# Mutating a nanobody against ribosomal protein uL24

The target is large ribosomal subunit protein uL24 from Spirochaetota.

Target sequence: MKIRKNDEVIVVSGSDKGRRGKVLRVFPAKERVLVQGVNLIKKTVKKNQEYPNGTILEKEASIHISNVMLFCPKLNKGVRVEFFVDNEGNKKRKAKGSDYIFE

Starting nanobody, numbered sequentially: QVQLQESGGGLVQAGGSLRLSCAASGTTSDIYSMGWYRQAPGKERELVAGIDFLDVINYADSVKSRFTISRDNAKNTVYLQMNSLKPEDTAVYYCAAVLFGRDMETYWGQGTQVTVSS

The two are predicted to dock like this:
Amino acid sequence: MKIRKNDEVIVVSGSDKGRRGKVLRVFPAKERVLVQGVNLIKKTVKKNQEYPNGTILEKEASIHISNVMLFCPKLNKGVRVEFFVDNEGNKKRKAKGSDYIFE
Amino acid sequence: QVQLQESGGGLVQAGGSLRLSCAASGTTSDIYSMGWYRQAPGKERELVAGIDFLDVINYADSVKSRFTISRDNAKNTVYLQMNSLKPEDTAVYYCAAVLFGRDMETYWGQGTQVTVSS
């Protein structure tokens, strides 16, 4: 999967188009991710020790990976990536059209 | 299509200041971000400062605290205030606009020379 936890991504479609955020979680089987500050929904929290009267919290809902691109800080934009294998056999992600390599 | 017009470059002594301007025209509603890059002789073009459509700002570490990027209310013109200039800031400065889209295409200005003498 091209997108990993802690990557910075940019939303390329939908109501959050143009927003940037850190990937909080990846769901590989569903091809979805949680992105900080993106696709916020209201979730009712029933009474508990922290919220004795219950509450409504905002939480990220997942979005499909087709709706995001990796953000390249060198180019200050979203980019597509290419995979390559380095001399040590490690799979790396390179920004298409640049020498920038993602961690 | 977007066209970019830079202005404000020139020769300045070390410790001095310059302000660059970049005006965008054409299909400006599709602009995701605008910014400044620079290229010194024999070096690769590098990001100096960028500002996106939500006013999120990025600076290169080498210019942080000395340079300030800003945008007018119409968001079609960006400025780069360059303070405490050093000889290593000497370069051609390019305005860039990144458009929304499948490939997030980048449009470049013609460049403006900034020369900082010691």
């Amino acid at each position: 999967m091209k997108i990993r936890k802690n990557d910075e991504v940019i939303v390329v479609s939908g109501s959050d188009k143009g927003r940037r955020g850190k990937v909080l979680r990846v769901f590989p089987a569903k091809e979805r991710v949680l992105v900080q500050g993106v696709n916020l929904i209201k979730k009712t929290v029933k009474k508990n020790q922290e919220y004795p009267n219950g509450t409504i919290l905002e939480k990220e809902a997942s979005i499909h990976i087709s709706n995001v691109m990796l953000f390249c800080p060198k180019l200050n934009k979203g980019v597509r990536v290419e995979f390559f294998v380095d001399n040590e056999g490690n799979k790396k992600r390179k920004a298409k059209g640049s020498d920038y390599i993602f961690e | 299509q977007v066209q970019l017009q830079e202005s404000g470059g020139g020769l300045v002594q070390a410790g001095g200041s310059l302000r660059l301007s970049c005006a965008a025209s054409g299909t400006t509603s599709d602009i995701y971000s605008m910014g400044w890059y620079r290229q010194a002789p024999g070096k690769e073009r590098e990001l100096v400062a960028g500002i996106d459509f939500l006013d999120v700002i990025n600076y290169a570490d080498s210019v942080k605290s000395r340079f300030t990027i800003s945008r007018d209310n119409a968001k079609n013109t960006v400025y780069l205030q360059m303070n405490s200039l050093k000889p290593e800031d000497t370069a051609v400065y390019y305005c860039a606009a990144v458009l929304f889209g499948r490939d997030m295409e980048t449009y470049w200005g013609q460049g403006t020379q900034v020369t900082v003498s010691s």

All structures and binding changes here are computed, not measured.

## 1. Tyr32 and Arg102

Q: The nanobody's Tyr32 (CDR1) rests on target Ile10 and Gly18, while Arg102 (CDR3) hydrogen-bonds through its backbone to target Arg80. Should we adopt tyrosine 32 to phenylalanine with arginine 102 to glutamine?

A: No, predicted binding falls, and the complex cannot be placed reliably. Either mutation could be responsible. The starting design remains the incumbent, our best so far.

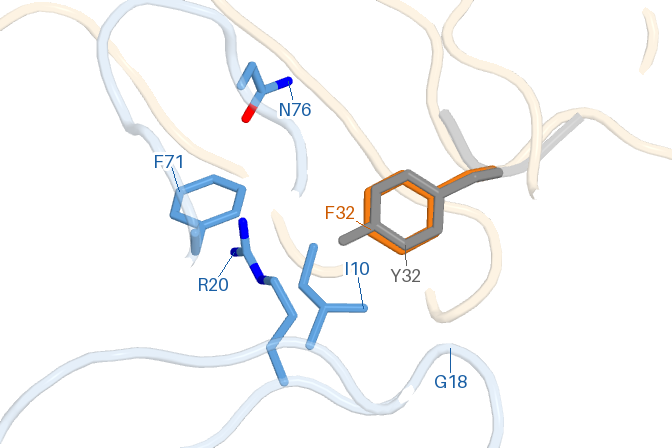
Tyrosine 32 to phenylalanine near target Ile10 and Gly18, with the old side chain gray, the new one orange and target residues blue. Each close-up shows one of several predicted models, with close polar atoms joined by dashes; the text goes by what most predictions agree on, which may be fewer bonds.

## 2. Asp52 and Asp103

Q: Asp52 (CDR2) grazes target Arg20, and Asp103 (CDR3) forms a salt bridge with target Arg80. Does combining aspartate 52 to threonine and aspartate 103 to glutamate cost affinity?

A: No, predicted affinity rises, and both mutations join the incumbent. Thr52 makes no lasting contact, while Glu103 bridges to target Lys96. Glutamate's extra reach may help, though neither mutation is tested alone.

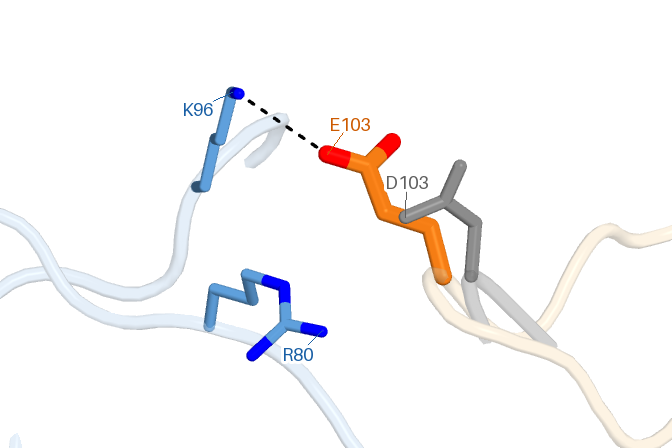
Aspartate 103 to glutamate, with target Arg80 and Lys96.

## 3. Tyr32 and Met104

Q: Tyr32 covers target Ile10 and Gly18. Met104 (CDR3) lies against target Met69 and Gly78, its backbone hydrogen-bonded to target Lys77. Do tyrosine 32 to isoleucine and methionine 104 to isoleucine make binding more or less avid?

A: Much less avid, the model predicts, with no dependable pose. Short, branched isoleucine may be a poor substitute at either site.

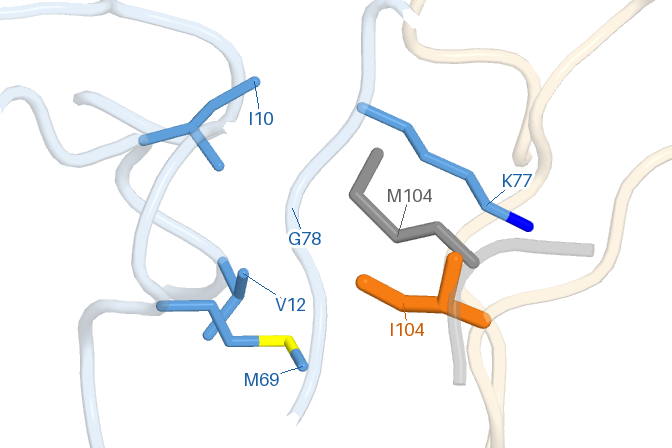
Methionine 104 to isoleucine, near target Met69, Lys77 and Gly78.

## 4. Phe53 and Phe100

Q: Phe53 (CDR2) touches target Gly18, and Phe100 (CDR3) touches target Lys17 and Gly18. Consider phenylalanine 53 to tryptophan with phenylalanine 100 to tryptophan. Do they raise, lower or preserve binding?

A: They lower predicted binding sharply and leave the pose uncertain. Two larger rings around the same target glycine may be too crowded.

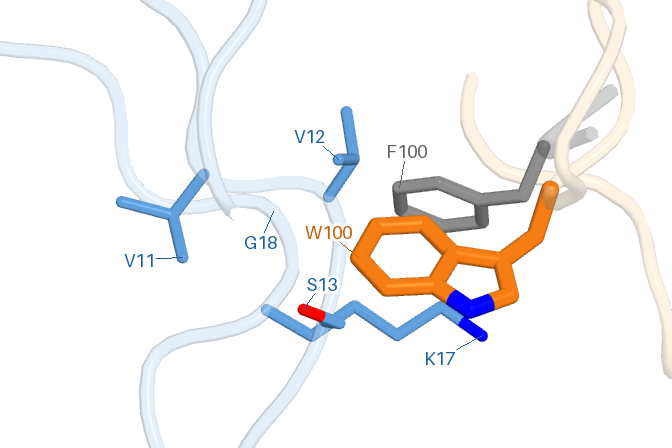
Phenylalanine 100 to tryptophan, overlaid on the incumbent's pose near target Lys17 and Gly18.

## 5. Arg102 and Glu105

Q: Arg102 bonds through its backbone to the like-charged target Arg80, and Glu105 (CDR3) brushes target Lys77. How do arginine 102 to lysine and glutamate 105 to tyrosine change binding?

A: They badly erode predicted binding, and no reliable pose emerges. Losing a negative charge near target Lys77 could matter, as could losing arginine's shape.

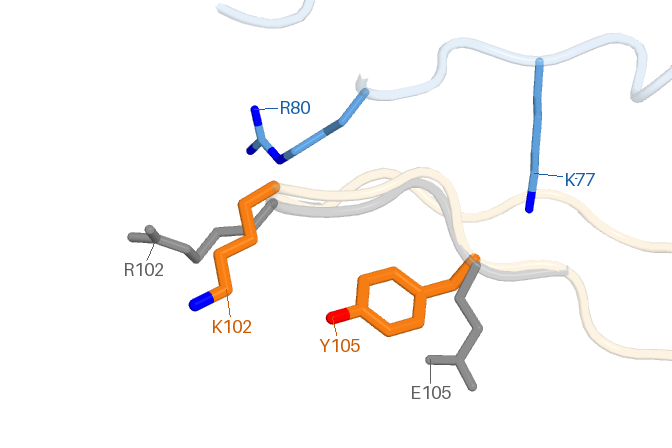
Arginine 102 to lysine and glutamate 105 to tyrosine, overlaid on the incumbent's pose with target Lys77 and Arg80.

## 6. Glu103

Q: Glu103 forms a salt bridge with target Lys96. Does glutamate 103 to tyrosine weaken the interaction?

A: Yes, the predicted interaction is far weaker, with no trustworthy pose. Aspartate and glutamate each find a positive partner here, so this position probably needs an acid.

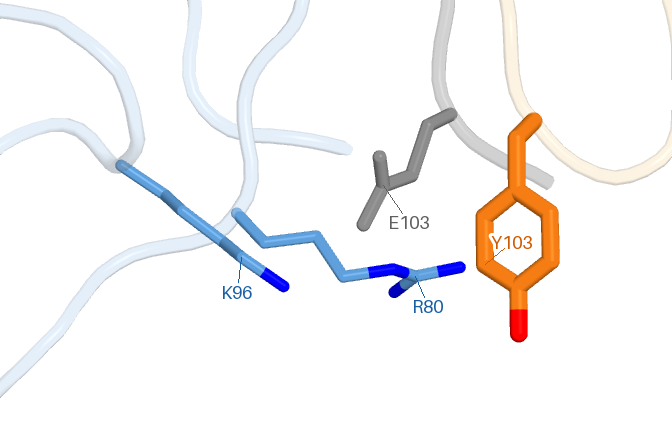
Glutamate 103 to tyrosine, overlaid on the incumbent's pose with target Arg80 and Lys96.

## 7. Val98 and Met104

Q: Val98 (CDR3) leans on target Lys77, and Met104 contacts target Met69, Lys77 and Gly78. Should valine 98 to aspartate and methionine 104 to phenylalanine be carried forward?

A: No, they seem to undermine modelled binding severely, leaving the docking unresolved. An acid may disrupt nonpolar packing even beside a lysine, or the rigid ring may not fit.

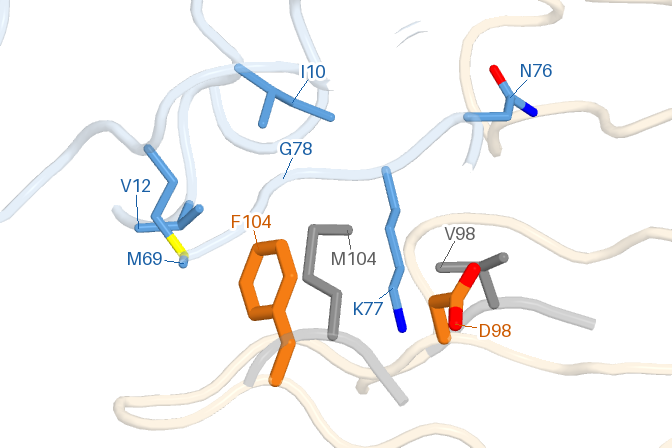
Valine 98 to aspartate and methionine 104 to phenylalanine, near target Met69, Lys77 and Gly78.

## 8. Phe53

Q: Phe53 sits against target Gly18. Does phenylalanine 53 to isoleucine lose affinity?

A: No, it brings a large predicted gain and joins the incumbent. Ile53 only skims target Lys17, so new contacts do not explain the result. Perhaps a smaller side chain lets its neighbors settle better.

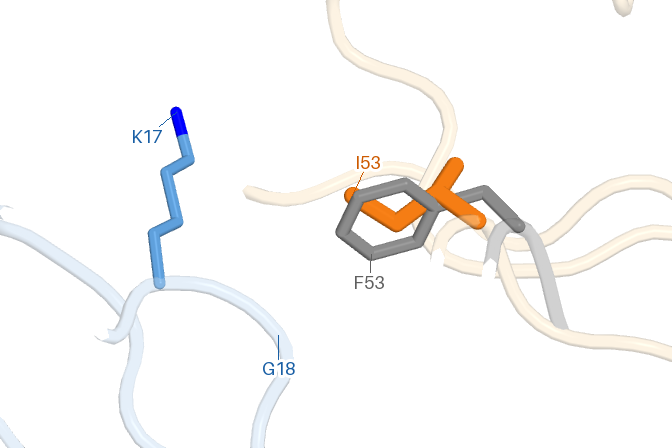
Phenylalanine 53 to isoleucine, with target Lys17 and Gly18.

## 9. Leu54

Q: Leu54 (CDR2) nestles against target Gly18 and Arg19. Does leucine 54 to methionine bind more or less avidly than the incumbent?

A: About equally, by prediction, so leucine stays. Met54 touches the same residues, suggesting that either medium-sized nonpolar chain serves.

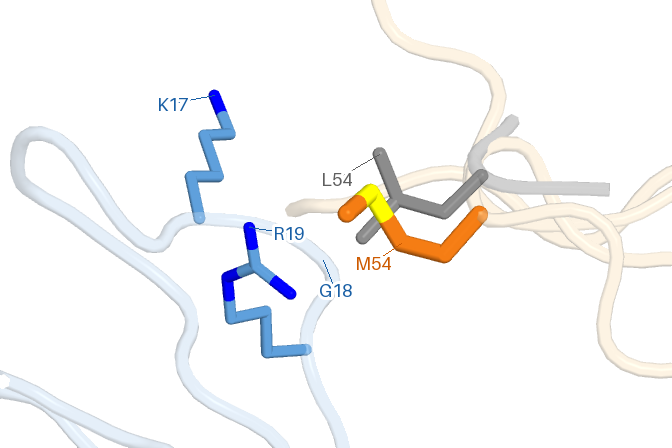
Leucine 54 to methionine, with target Lys17, Gly18 and Arg19.

## 10. Thr106

Q: Thr106 (CDR3) hydrogen-bonds to target Lys77. Consider threonine 106 to tryptophan. Does binding rise, fall or hold?

A: Predicted binding falls steeply. Trp106 presses against target Leu75 and Lys77, but the hydrogen bond disappears. The added packing apparently cannot replace a small polar partner.

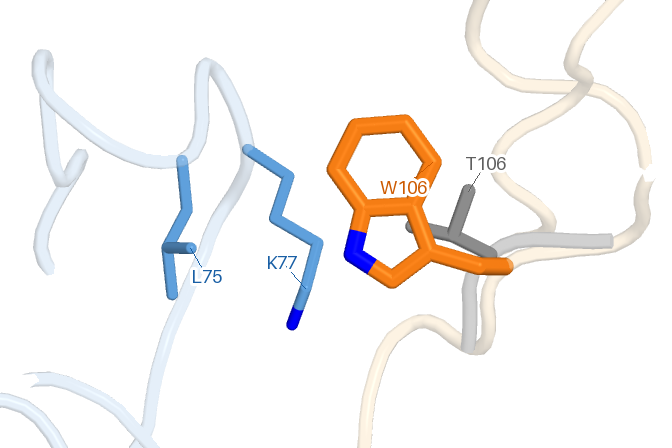
Threonine 106 to tryptophan, with target Leu75 and Lys77.

## 11. Tyr32

Q: Tyr32 lies over target Ile10 and Gly18. What does tyrosine 32 to lysine do to binding?

A: It greatly erodes predicted binding, and the model finds no convincing pose. A positive charge probably suits neither this nonpolar patch nor the basic target residues nearby.

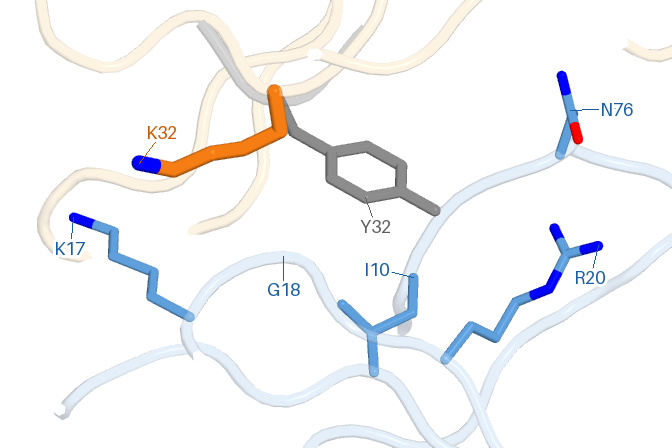
Tyrosine 32 to lysine, overlaid on the incumbent's pose near target Ile10 and Gly18.

## 12. Phe100 and Arg102

Q: Phe100 now spans target Val12, Lys17 and Gly18, and Arg102 keeps its backbone bond to target Arg80. Do phenylalanine 100 to asparagine and arginine 102 to tyrosine weaken the interaction?

A: Yes, drastically in the prediction, and the pose becomes unreliable. Small, polar asparagine may leave the ring's patch uncovered, though the tyrosine could also be responsible.

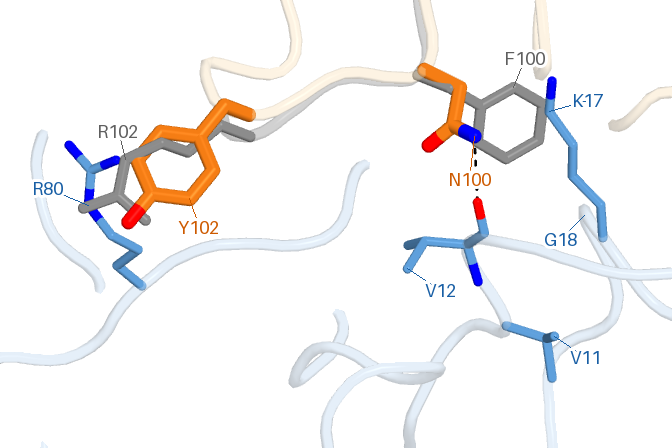
Phenylalanine 100 to asparagine and arginine 102 to tyrosine, with target Val12, Lys17, Gly18 and Arg80.

## 13. Leu54 and Asn58

Q: Leu54 meets target Gly18 and Arg19, while Asn58 (CDR2) now has only slight contact with target Asn76. Should we keep leucine 54 to phenylalanine with asparagine 58 to tyrosine?

A: No, predicted binding drops heavily, without a credible pose. One or both rings may be too bulky.

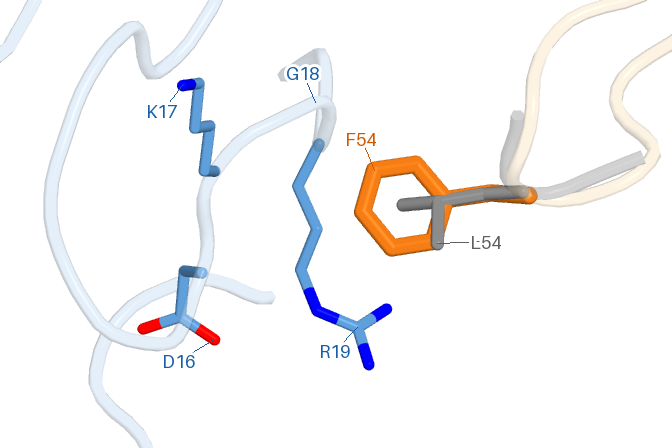
Leucine 54 to phenylalanine, overlaid on the incumbent's pose near target Gly18 and Arg19.

## 14. Val56 and Asn58

Q: Val56 (CDR2) has no consistent target contact, and Asn58 grazes target Asn76. Is affinity lost with valine 56 to leucine and asparagine 58 to glycine?

A: No, predicted affinity improves, and both enter the incumbent. Leu56 reaches target Arg20. Gly58 has no steady partner, but the nanobody's framework Leu47 regains contact with target Asn76. Longer reach and freed space may both contribute.

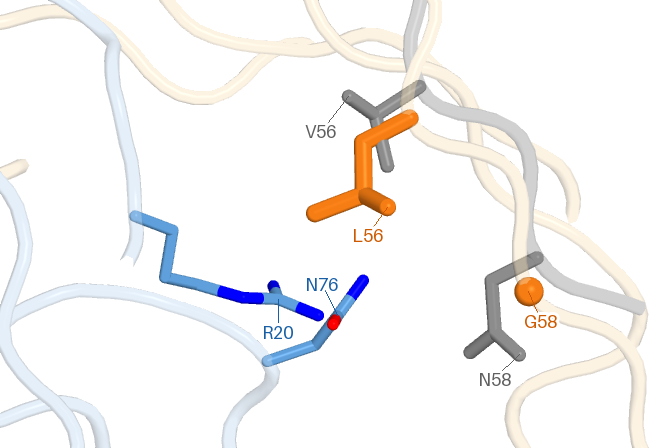
Valine 56 to leucine and asparagine 58 to glycine, with target Arg20 and Asn76.

## 15. Phe100 and Glu105

Q: Phe100 covers target Val12, Lys17 and Gly18, and Glu105 lightly touches target Lys77. Do phenylalanine 100 to leucine and glutamate 105 to tyrosine make binding more or less avid?

A: Far less avid by prediction, with the pose in doubt. Both mutated positions also feature in earlier losses, always in pairs, so the lost ring and the lost charge remain suspects.

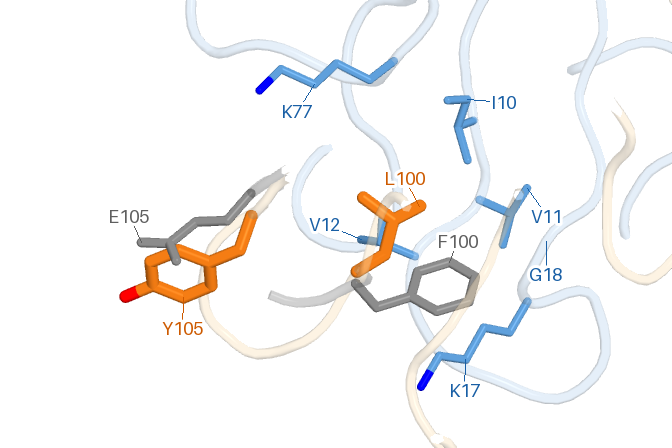
Phenylalanine 100 to leucine and glutamate 105 to tyrosine, overlaid on the incumbent's pose near target Val12, Lys17, Gly18 and Lys77.

## 16. Tyr32 and Met104

Q: Tyr32 contacts target Ile10 and Gly18, and Met104 contacts target Met69, Lys77 and Gly78. Consider tyrosine 32 to methionine with methionine 104 to glutamine. Do they raise, lower or preserve binding?

A: They lower predicted binding greatly, and no firm pose appears. Methionine lacks tyrosine's flat ring and hydroxyl, and glutamine brings polarity to a nonpolar contact; either could matter.

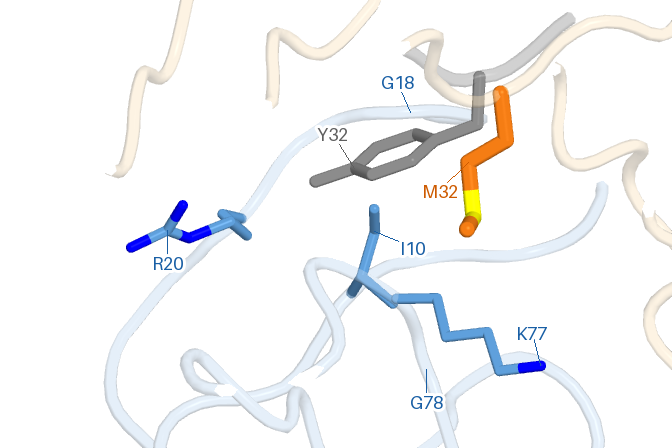
Tyrosine 32 to methionine, near target Ile10 and Gly18.

## What this target wants

Design 14 is the overall best, with a confidently modelled interface and far better predicted binding than the start. It carries Thr52, Ile53, Leu56, Gly58 and Glu103.

Final sequence: QVQLQESGGGLVQAGGSLRLSCAASGTTSDIYSMGWYRQAPGKERELVAGITILDLIGYADSVKSRFTISRDNAKNTVYLQMNSLKPEDTAVYYCAAVLFGREMETYWGQGTQVTVSS

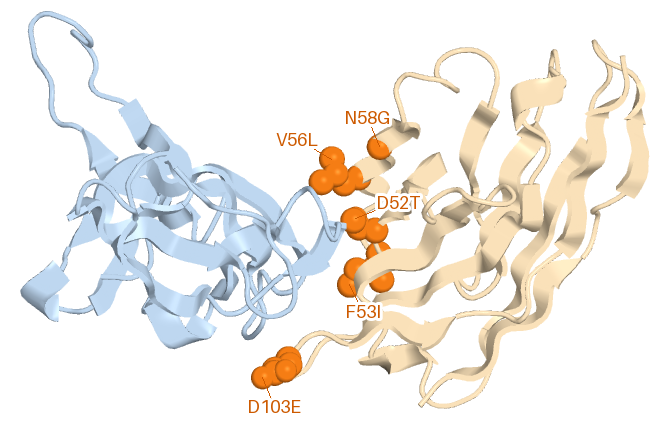
The final complex, with the target pale blue, the nanobody pale orange and side chains that differ from the start as orange spheres.

Around target Ile10, Val12 and Gly18, the predictions favor keeping the nanobody's aromatic Tyr32 and Phe100. Along target Lys17 to Arg20, they favor medium-sized nonpolar chains in CDR2: isoleucine at 53, leucine or methionine at 54, and leucine at 56, whose gain comes together with Gly58.

On the patch formed by target Met69, Lys77, Gly78, Arg80 and Lys96, they favor a CDR3 with nonpolar Val98 and Met104, an acid at 103 and a small hydrogen-bonding residue at 106. Arg102 is also worth keeping despite the like charge of target Arg80. The evidence for nanobody positions 98, 100, 102 and 104 comes only from paired mutations, so it is less certain.

The predictions argue against a positive charge at nanobody position 32, removing the acid at 103, and adding bulk through aromatic rings: every design that introduces a new ring or enlarges one has much weaker predicted binding.